# Binder contacts on a PilT-domain protein: a leucine-rich face ringed by charge

## The site and the starting design

The target is a PilT protein domain protein from Geobacteraceae. The binder is a 73-residue helical miniprotein. Structures and binding changes alike are computed by models that score predicted interfaces; none of them is measured.

Target sequence: MVSVDTNLVVRLLVNDDPAQTNKVAALFTAEKIFIAKTVVLETEWILRGVYNLDRNTTNSALRKLLSLEQVIVEDESILFDALDNHLQGVDFADALHLSSSHRAATFATFDAKFKSTAKKLSLKPTVITP

Starting binder sequence: SARLRRRRRQVLRLMPDFALMLFSQHSGNPEARRLAEKFEKRFDEAEAKGDFKKMFEISNEARKAYEEFKRNN

The two are predicted to dock like this:
Amino acid sequence: MVSVDTNLVVRLLVNDDPAQTNKVAALFTAEKIFIAKTVVLETEWILRGVYNLDRNTTNSALRKLLSLEQVIVEDESILFDALDNHLQGVDFADALHLSSSHRAATFATFDAKFKSTAKKLSLKPTVITP
Amino acid sequence: SARLRRRRRQVLRLMPDFALMLFSQHSGNPEARRLAEKFEKRFDEAEAKGDFKKMFEISNEARKAYEEFKRNN
Repeated sequence: MVSVDTNLVVRLLVNDDPAQTNKVAALFTAEKIFIAKTVVLETEWILRGVYNLDRNTTNSALRKLLSLEQVIVEDESILFDALDNHLQGVDFADALHLSSSHRAATFATFDAKFKSTAKKLSLKPTVITP
Repeated sequence: SARLRRRRRQVLRLMPDFALMLFSQHSGNPEARRLAEKFEKRFDEAEAKGDFKKMFEISNEARKAYEEFKRNN
């Protein structure tokens, strides 16, 4: 089983360096692949910030990657919960933080939009202003 | 093995699917729809022939065409 960094994931999706992309494709074909939560988070930021993908397209790209049969993702249920909430309008980082916080009674933020959206969607833990 | 062939097909389809997603973000633009349809046909033809090297090449062409589309739109 091989853990991969964000650059390998981006090469595989974008194919902007054919030589590296070919090597990554061979690796993903031959091996079980582990993807950390932090790699998924960074990949979303790159797709949105560097490649200017919209919410729905970024969400679909991440789901396709994480659904490969050889891919094992850290905290799979937490990540797919975060992707569901992201699709409903929550910024991905906020969604992942909240989905990772089920042990807490509340989630504190200064982000009024995040709080309002989380309330509308009845997300847990309850989002509060400190 | 059948497992390795299935994995290879899934992995090699990621790049075409991503390229088509780039154009789908502009589905209201006739040029974006035209480019998406052109590349989708080329991907499907190459996949039907099992020409995975060609799919890889077309993926790179599609990404470049998207960058050009963005510069002009």

The site poses a mixed chemical problem. Its center is greasy, with target residues Leu12, Leu13, Ala61, Leu65 and Leu68 close together, but charge and polarity surround it: Lys64 beside the leucines, Glu69 and Gln70 at one edge, Asp54 at another, and the Asn15–Asp16 loop at a third. A binder has to bury apolar side chains in the middle while answering each polar group around them.

The starting design does this mainly with helix 1. Its Leu14 sits on the target's Leu12, Lys64 and Leu68, its Asp17 forms a salt bridge with the target's Lys64, and its Arg6 and Arg7 both pair with the target's Glu69. Helix 3 adds Phe56, Asn60 and Arg63 around the target's Asn15 loop.

## Helix 1 over Leu12, Lys64 and Leu68

Trial 1 makes Q10H/L14A in the starting design. Binder Gln10 only grazes the target's Leu68, Glu69 and Gln70, whereas Leu14 packs against Leu12, Lys64 and Leu68. The predicted outcome of Q10H/L14A is a large destabilization of the complex with the target, so the starting design remains the working design. The pose shifts: Ala14 keeps only a slight contact with Leu68, His10 lightly meets Thr29, and binder Arg7 loses its salt bridge with Glu69. Alanine probably offers too little apolar surface here, though the share due to His10 is unknown.

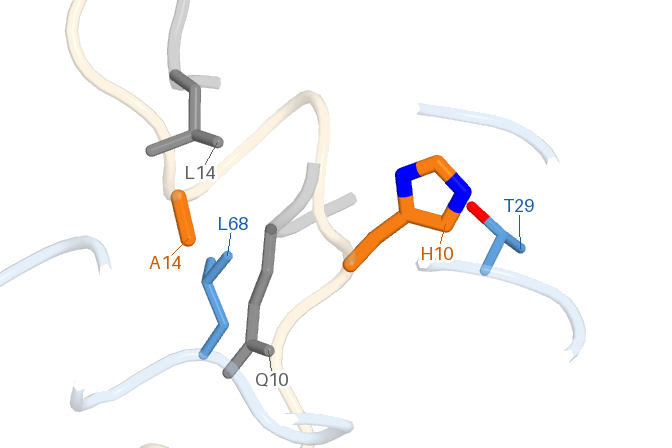
Q10H/L14A near the target's Thr29 and Leu68, with old side chains in gray, new ones in orange and target residues in blue; the old binder is laid onto the new pose. These views use one predicted model apiece and draw its polar contacts as dashes; the text counts only contacts that most of the models share.

Trial 2 tests L14V/D17I. Leu14 has the contacts just described, and Asp17 packs on the target's Lys64 as well as pairing with its charge. When L14V/D17I is introduced, the complex is predicted to be much weaker, and the working design stands. The model settles on no reliable pose, so new contacts cannot be read. A plausible reason is that isoleucine has no charge to offer Lys64, but the shortened side chain at position 14 may matter as much.

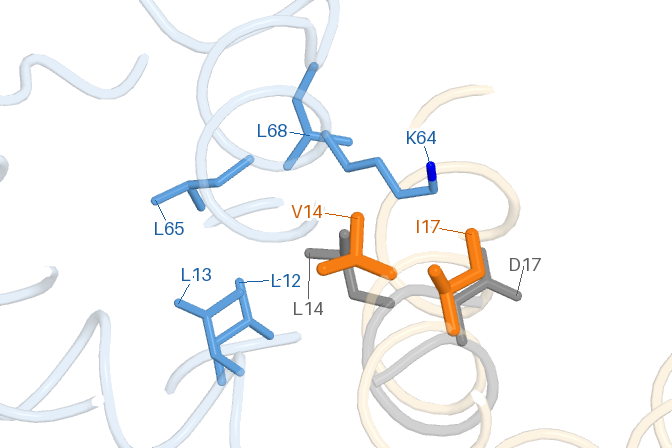
L14V/D17I, drawn with the target's Leu12, Leu13, Lys64, Leu65 and Leu68.

Trial 3 tests R3Q/V11I. Binder Arg3 lies at the margin, lightly touching the target's Glu69, while Val11 packs on Ala25 and Phe28. Where R3Q/V11I is made, the binder's predicted affinity slips, and the mutations are not kept. Yet Ile11 reaches more of the target than valine did, adding Leu12 and Leu68, and Gln3 still grazes Glu69. The contacts do not explain the loss.

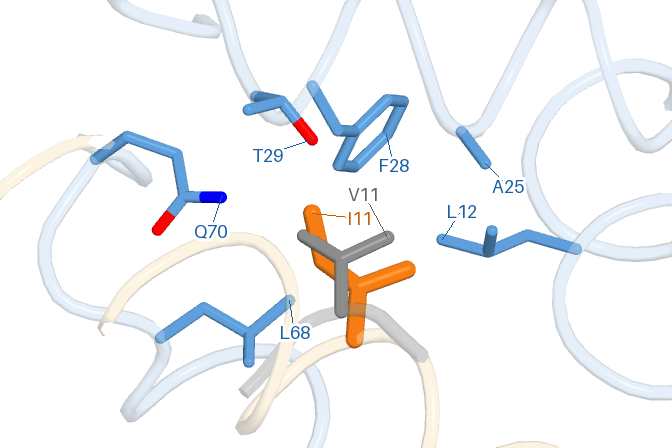
V11I, drawn with the target's Leu12, Ala25, Phe28, Thr29, Leu68 and Gln70.

## From the Thr29–Gln70 edge to Ser60 and Ala61

Trial 4 combines R7H/M21V. Binder Arg7 packs on the target's Thr29, Glu69 and Gln70 and forms a salt bridge with Glu69; Met21 packs on Ser60, Ala61 and Lys64. The binder with R7H/M21V underperforms the working design in the prediction and is set aside. His7 keeps the packing but has a hydrogen bond to Glu69 in place of the salt bridge, while Val21 touches only Thr57. The shorter valine may give up too much surface, although the histidine could equally contribute.

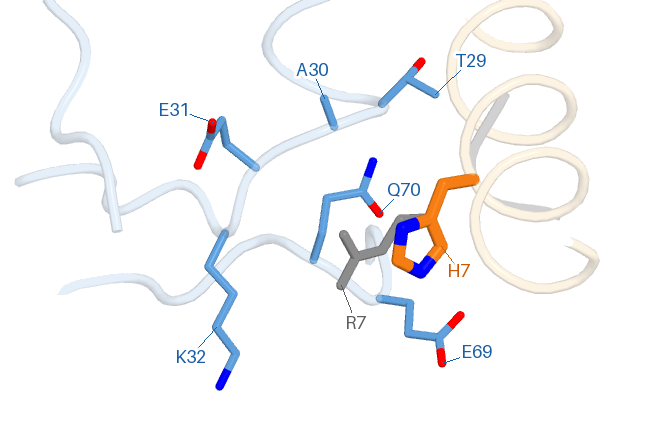
R7H, drawn with the target's Thr29, Ala30, Glu31, Lys32, Glu69 and Gln70.

Trial 5 returns to the same two positions with R7N/M21L, replacing the same starting contacts. Applied to this binder, R7N/M21L is predicted to be beneficial for binding the target, and both mutations enter the working design. The Asn7 side chain hydrogen-bonds to the backbone of the target's Thr29 and packs on Thr29 and Gln70; Leu21 still covers Ser60 and Ala61. Binder Gln10 also gains a hydrogen bond to the backbone of Glu69. Asparagine may suit this edge because it is polar without needing a charged partner, but the gain belongs to the pair.

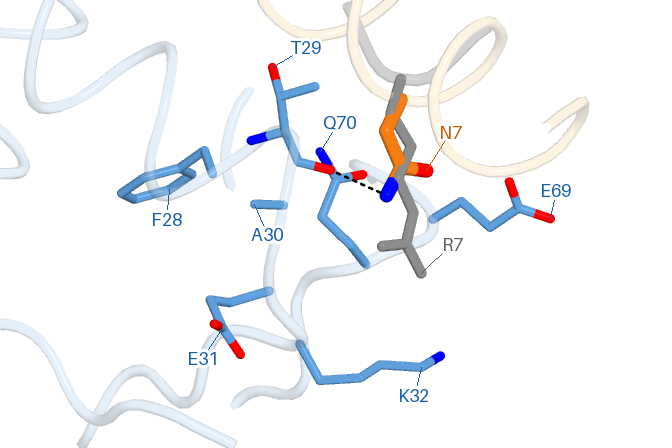
R7N, drawn with the target's Phe28, Thr29, Ala30, Glu31, Lys32, Glu69 and Gln70.

Trial 6 adds R3I/L14N. Binder Arg3 now only brushes the target's Ala30, while Leu14 still packs on Leu12, Lys64 and Leu68. For the R3I/L14N variant, the predicted binding affinity declines sharply, and the working design is unchanged. No trustworthy pose emerges to show what replaces those contacts. Polar asparagine is likely a poor substitute for leucine beside the target's own leucines.

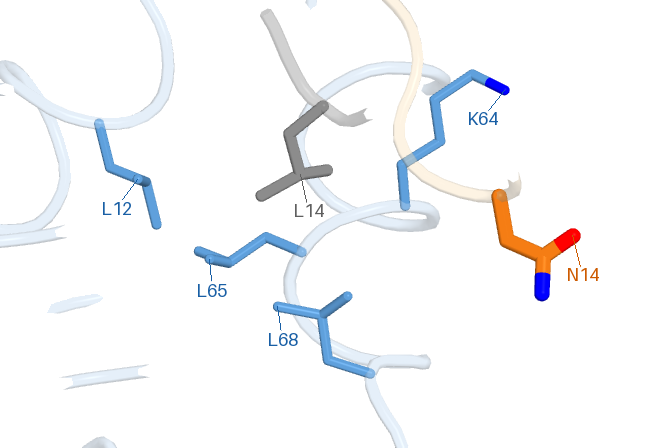
L14N, laid onto the earlier design's pose, with the target's Leu12, Lys64, Leu65 and Leu68.

Trial 7 changes two neighbors in the core, M15I/F18V. Binder Met15 packs on the target's Leu12, Asn15 and Thr21, and Phe18 on Leu13, Val14, Leu53 and Ala61. The predicted outcome of M15I/F18V is a more stable complex with the target, and both mutations are carried forward. Ile15 keeps Leu12 and Asn15, and Val18 keeps Leu13 and Ala61. Nearby, binder Leu14 gains contact with Leu13, and Leu22 with Leu53. The smaller side chains may let these neighbors settle closer, though the contact changes are mixed.

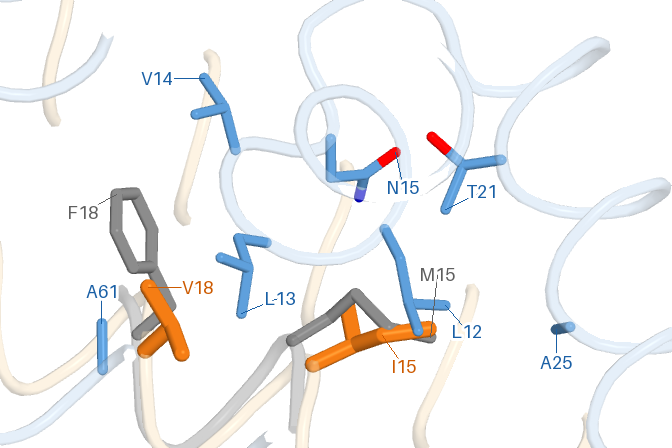
M15I/F18V, drawn with the target's Leu12, Leu13, Val14, Asn15, Thr21, Ala25 and Ala61.

## Polar contacts at Glu69 and Asp54

Trial 8 introduces N7R/Q25E. Binder Asn7 holds the backbone of the target's Thr29 and packs on Thr29 and Gln70. Gln25 packs on Leu53, Asp54 and Thr57, and its side chain hydrogen-bonds to the backbone of Asp54. When N7R/Q25E is introduced, the complex is predicted to be weaker, and neither mutation is retained. Arg7 packs on Thr29, Glu69 and Gln70 but lacks the hydrogen bond to Thr29. Glu25 keeps its contacts and adds a hydrogen bond to Thr57, yet places a negative charge near Asp54. That repulsion is one likely cost.

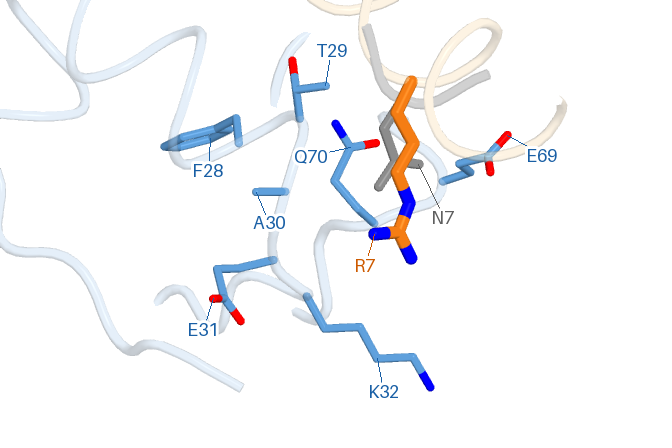
N7R, drawn with the target's Phe28, Thr29, Ala30, Glu31, Lys32, Glu69 and Gln70.

Trial 9 pairs the same change at position 25 with a different one, as Q10A/Q25E. Binder Gln10 packs on the target's Glu69 and hydrogen-bonds to its backbone; Gln25 is as before. Where Q10A/Q25E is made, predicted affinity slips, and the working design holds its place. Ala10 cannot make the side-chain hydrogen bond and merely grazes Leu68. Glu25 again bonds to Thr57 and the Asp54 backbone, but no longer packs on Leu53. Like charges at Glu25 and Asp54 remain a reasonable suspect, alongside the lost Gln10 contact.

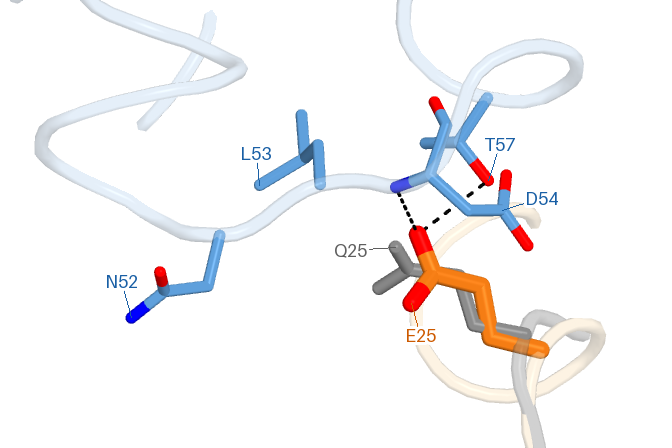
Q25E, drawn with the target's Asn52, Leu53, Asp54 and Thr57.

Trial 10 makes N7R/K41Q. Asn7 has the contacts given above; binder Lys41, on helix 2, has no lasting contact with the target. In the prediction, the binder with N7R/K41Q underperforms the working design by a wide margin, and it is dropped. Arg7 again packs on Thr29, Glu69 and Gln70 without the hydrogen bond to Thr29, Gln41 remains uninvolved, and binder Gln25 loses its packing on Leu53. The missing polar contact at position 7 probably contributes, but the contacts do not account for so large a drop.

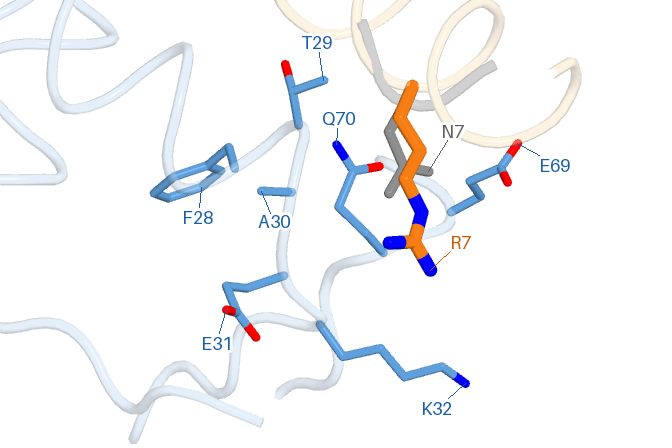
N7R, drawn with the target's Phe28, Thr29, Ala30, Glu31, Lys32, Glu69 and Gln70.

## Leu53, Pro18 and the Asn15 loop

Trial 11 makes L22M/N60S. Binder Leu22 packs on the target's Leu53. Asn60, on helix 3, packs on Pro18 and hydrogen-bonds to Asn15. Applied to this binder, L22M/N60S is predicted to be beneficial for binding the target, and the pair joins the working design. Met22 still packs on Leu53 and Ser60 on Pro18, while binder Arg63 gains packing on Val14 and Asp16. The smaller serine may leave more room for Arg63, though the methionine's share is not isolated.

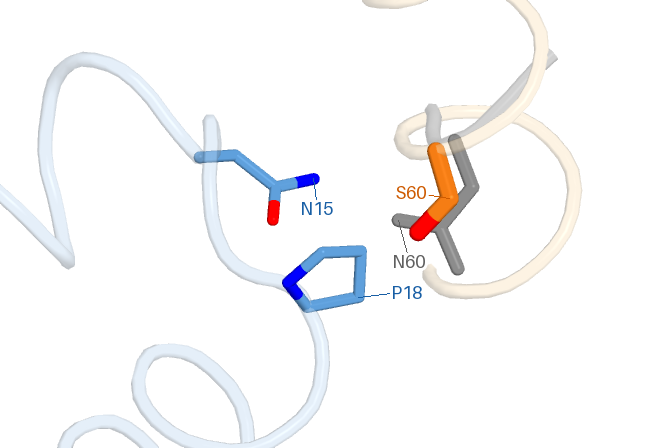
N60S, drawn with the target's Asn15 and Pro18.

Trial 12 tests L4Y/S59D. Binder Leu4 lightly touches the target's Thr29 and Ala30, and Ser59 lightly touches Asn15. For the L4Y/S59D variant, the predicted binding affinity declines sharply, and the working design is kept. Tyr4 packs on Thr29 and Ala30, and Asp59 hydrogen-bonds to Asn15. Meanwhile binder Ile15 loses Asn15, Ser60 loses Pro18 and Arg63 loses its packing on Asp16. The new contacts probably cost more around the loop than they return.

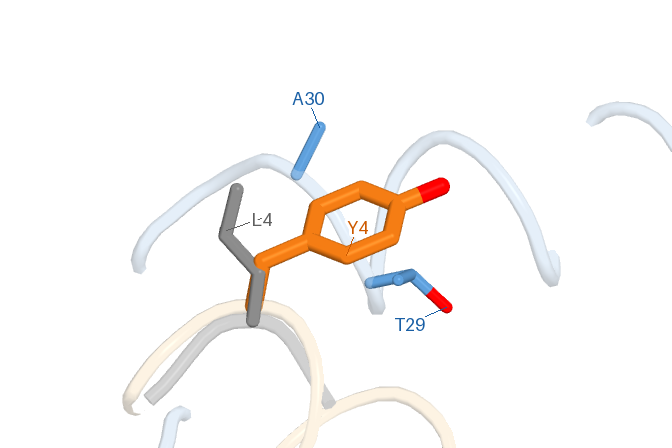
L4Y, drawn with the target's Thr29 and Ala30.

Trial 13 makes L4I/D17E. Leu4 sits lightly on the target's Thr29 and Ala30, and Asp17 packs on and pairs with Lys64. The predicted outcome of L4I/D17E leaves the complex with the target about as stable as before, and the working design is not replaced. Ile4 packs on the same two residues, and Glu17 keeps both the packing and the salt bridge. The preserved negative charge likely explains why position 17 accepts this change.

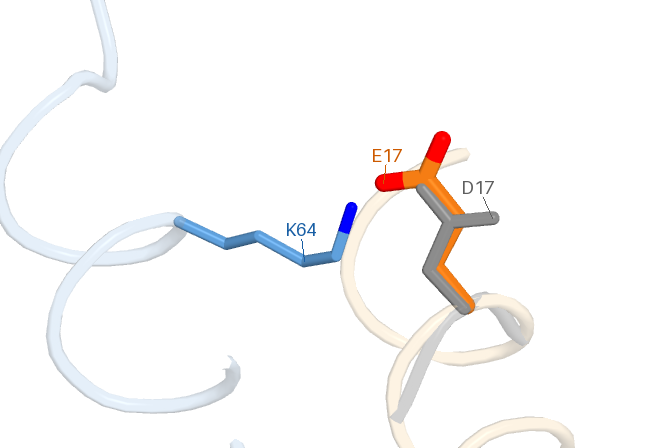
D17E, drawn with the target's Lys64.

Trial 14 makes D17Y/R63N. Asp17 serves Lys64 as before. Binder Arg63 packs on the target's Val14, Asn15 and Asp16, and its side chain hydrogen-bonds to the backbone of Val14. When D17Y/R63N is introduced, the complex is predicted to be much weaker, and the mutations are rejected. Tyr17 packs on Ser60 and Lys64 without a salt bridge; Asn63 hydrogen-bonds to the backbones of Val14 and Asn15 but loses the packing. Removing the charge opposite Lys64 is a likely cause, with the loss of arginine a second candidate.

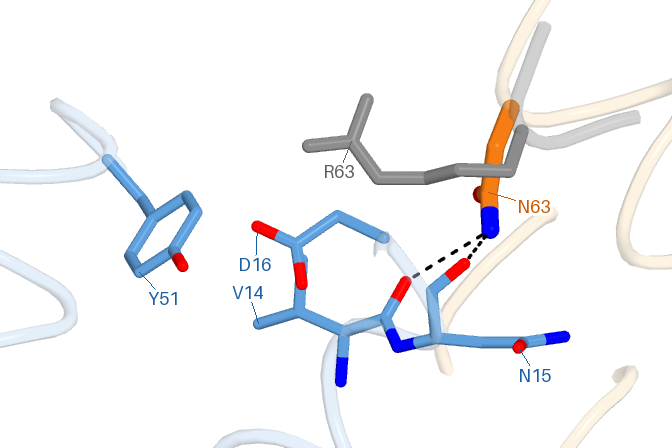
R63N, drawn with the target's Val14, Asn15, Asp16 and Tyr51.

Trial 15 makes R8V/R63Y. Binder Arg8 packs on the target's Thr29, and Arg63 has the loop contacts just described. Where R8V/R63Y is made, predicted affinity falls steeply, and the working design stays. Val8 still packs on Thr29. Tyr63 packs on Val14 and Asp16 but has no hydrogen bond to the Val14 backbone. Losing a positive charge beside Asp16 may also hurt.

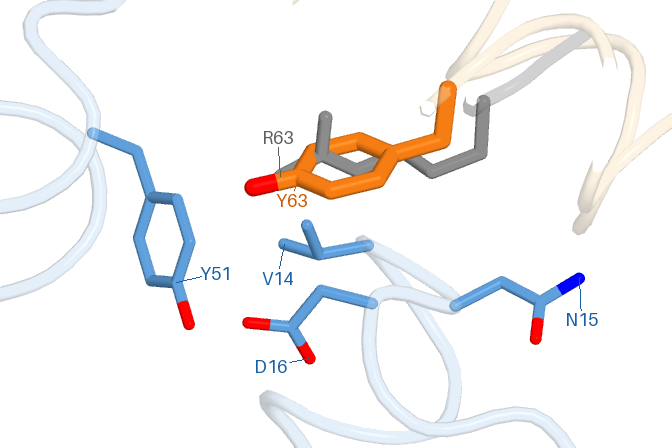
R63Y, drawn with the target's Val14, Asn15, Asp16 and Tyr51.

## Helix 3 over Pro18, Thr21 and Asn22

Trial 16 makes F56N/S59D. Binder Phe56 packs on the target's Pro18, Thr21 and Asn22, while Ser59 grazes Asn15. The binder with F56N/S59D is predicted to underperform the working design by a wide margin, and it goes no further. Asn56 keeps only a faint contact with Asn22. Asp59 hydrogen-bonds to Asn15, but binder Ser60 loses Pro18 and Arg63 loses Val14. The small polar side chain at position 56 probably cannot replace the phenylalanine's apolar surface.

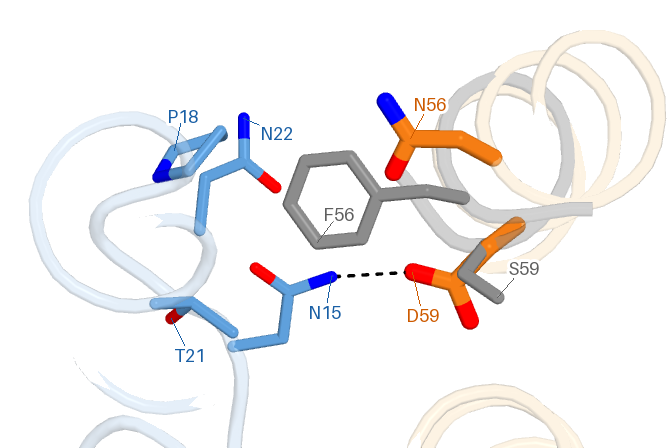
F56N/S59D, drawn with the target's Asn15, Pro18, Thr21 and Asn22.

Trial 17 makes R6Y/F56H. Binder Arg6 forms a salt bridge with the target's Glu69, and Phe56 covers Pro18, Thr21 and Asn22. Applied to this binder, R6Y/F56H is predicted to be strongly detrimental to binding the target, and the working design is unaltered. Tyr6 packs on Glu69 without the salt bridge. His56 packs on and hydrogen-bonds to Asn22 but leaves Pro18 and Thr21. Both the lost charge pair and the reduced apolar contact are plausible causes.

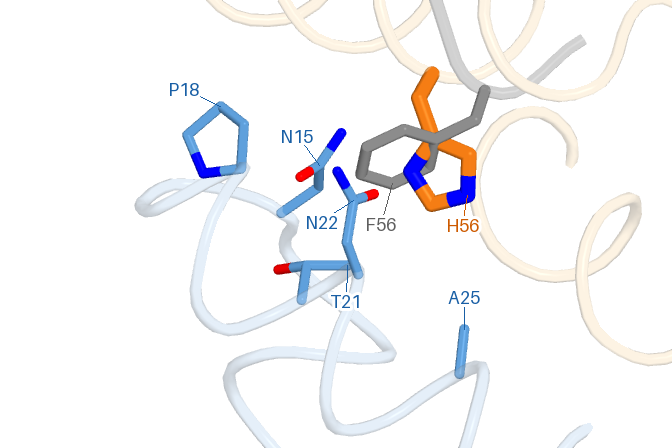
F56H, drawn with the target's Asn15, Pro18, Thr21, Asn22 and Ala25.

Trial 18 makes L14S/F56M. Binder Leu14 now packs on the target's Leu12, Leu13, Lys64 and Leu65; Phe56 is as before. For the L14S/F56M variant, the predicted binding affinity declines sharply, and neither mutation is adopted. Ser14 only skims Leu68, and Met56 holds Thr21 and Asn22 but not Pro18. The small, polar serine probably leaves the leucines poorly covered; how much the methionine matters is unclear.

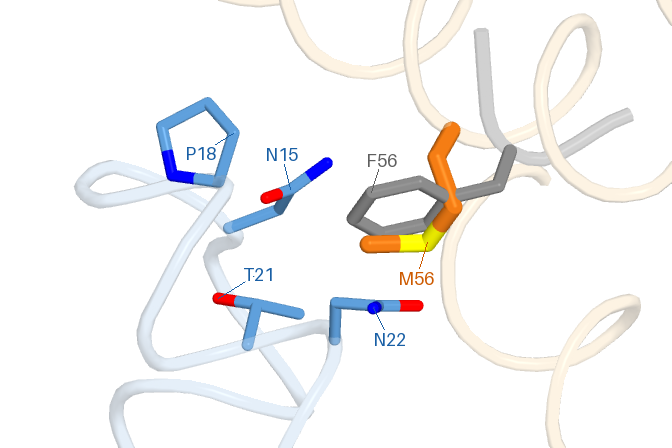
F56M, drawn with the target's Asn15, Pro18, Thr21 and Asn22.

## The outer edge at Thr29 and Ala30

Trial 19 makes L4F/R8E. Leu4 lightly touches the target's Thr29 and Ala30, and Arg8 packs on Thr29. The predicted outcome of L4F/R8E is a complex about as stable as the working design, which is therefore retained. Phe4 packs on Thr29 and Ala30, and Glu8 still packs on Thr29. This edge seems to tolerate changes in size and charge, perhaps because Thr29 itself is uncharged.

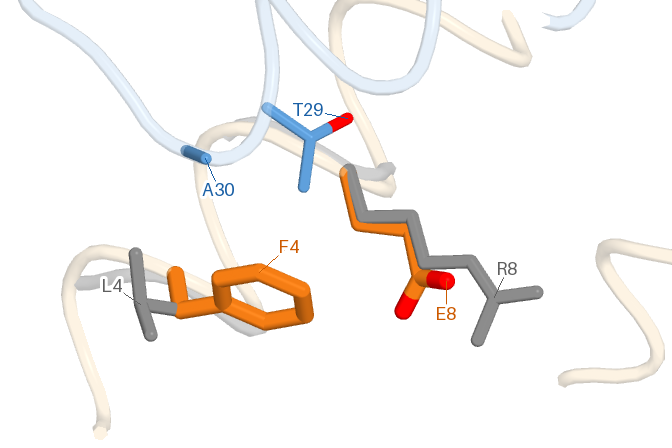
L4F/R8E, drawn with the target's Thr29 and Ala30.

## The final interface

The best design overall is the one reached in trial 11. It carries R7N, M15I, F18V, M21L, L22M and N60S, and its predicted binding is a large improvement on the starting design.

Final binder sequence: SARLRRNRRQVLRLIPDVALLMFSQHSGNPEARRLAEKFEKRFDEAEAKGDFKKMFEISSEARKAYEEFKRNN

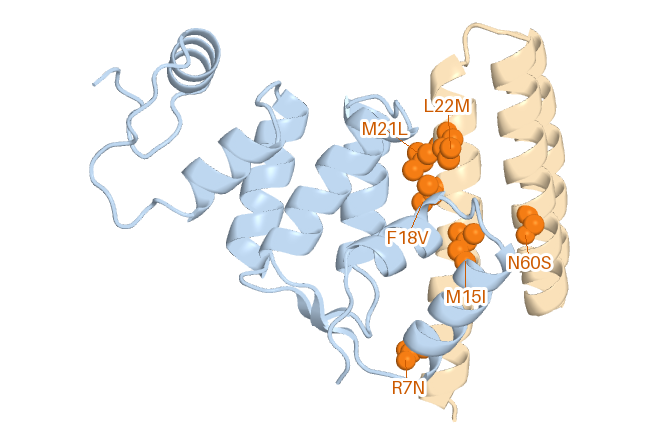
The whole final complex, with the target in pale blue, the binder in pale orange and the side chains that differ from the start as orange spheres.

## What this target wants from a binder

The predictions favor a leucine at binder position 14, over the target's Leu12, Leu13, Lys64 and Leu65. Alanine, valine, asparagine and serine there all accompany large losses, though always with a second mutation. Around it, isoleucine at 15, valine at 18, leucine at 21 and methionine at 22 belong to favored combinations, without proof that each helps alone.

Position 17 calls for a negative charge facing the target's Lys64: glutamate appears as acceptable as aspartate, while isoleucine and tyrosine coincide with large losses. Position 7 favors asparagine, which reaches the Thr29 backbone; arginine there accompanies losses twice. Arg6 can then answer Glu69, and Gln10 its backbone. At position 25, neutral glutamine looks safer than glutamate, which brings a like charge near Asp54.

On helix 3, the predictions favor phenylalanine at 56, covering Pro18, Thr21 and Asn22, and arginine at 63, beside Val14 and Asp16. Every replacement tried at either position comes with a large predicted loss, again never in isolation. Serine at 60 keeps contact with Pro18.

Positions 4 and 8 are more forgiving, and extra contact there brings no clear predicted gain. The changes to avoid are small or polar residues at 14, loss of the negative charge at 17, and loss of the broad side chains at 56 and 63. A new contact is not enough by itself: several variants gain one and are still predicted to bind less well.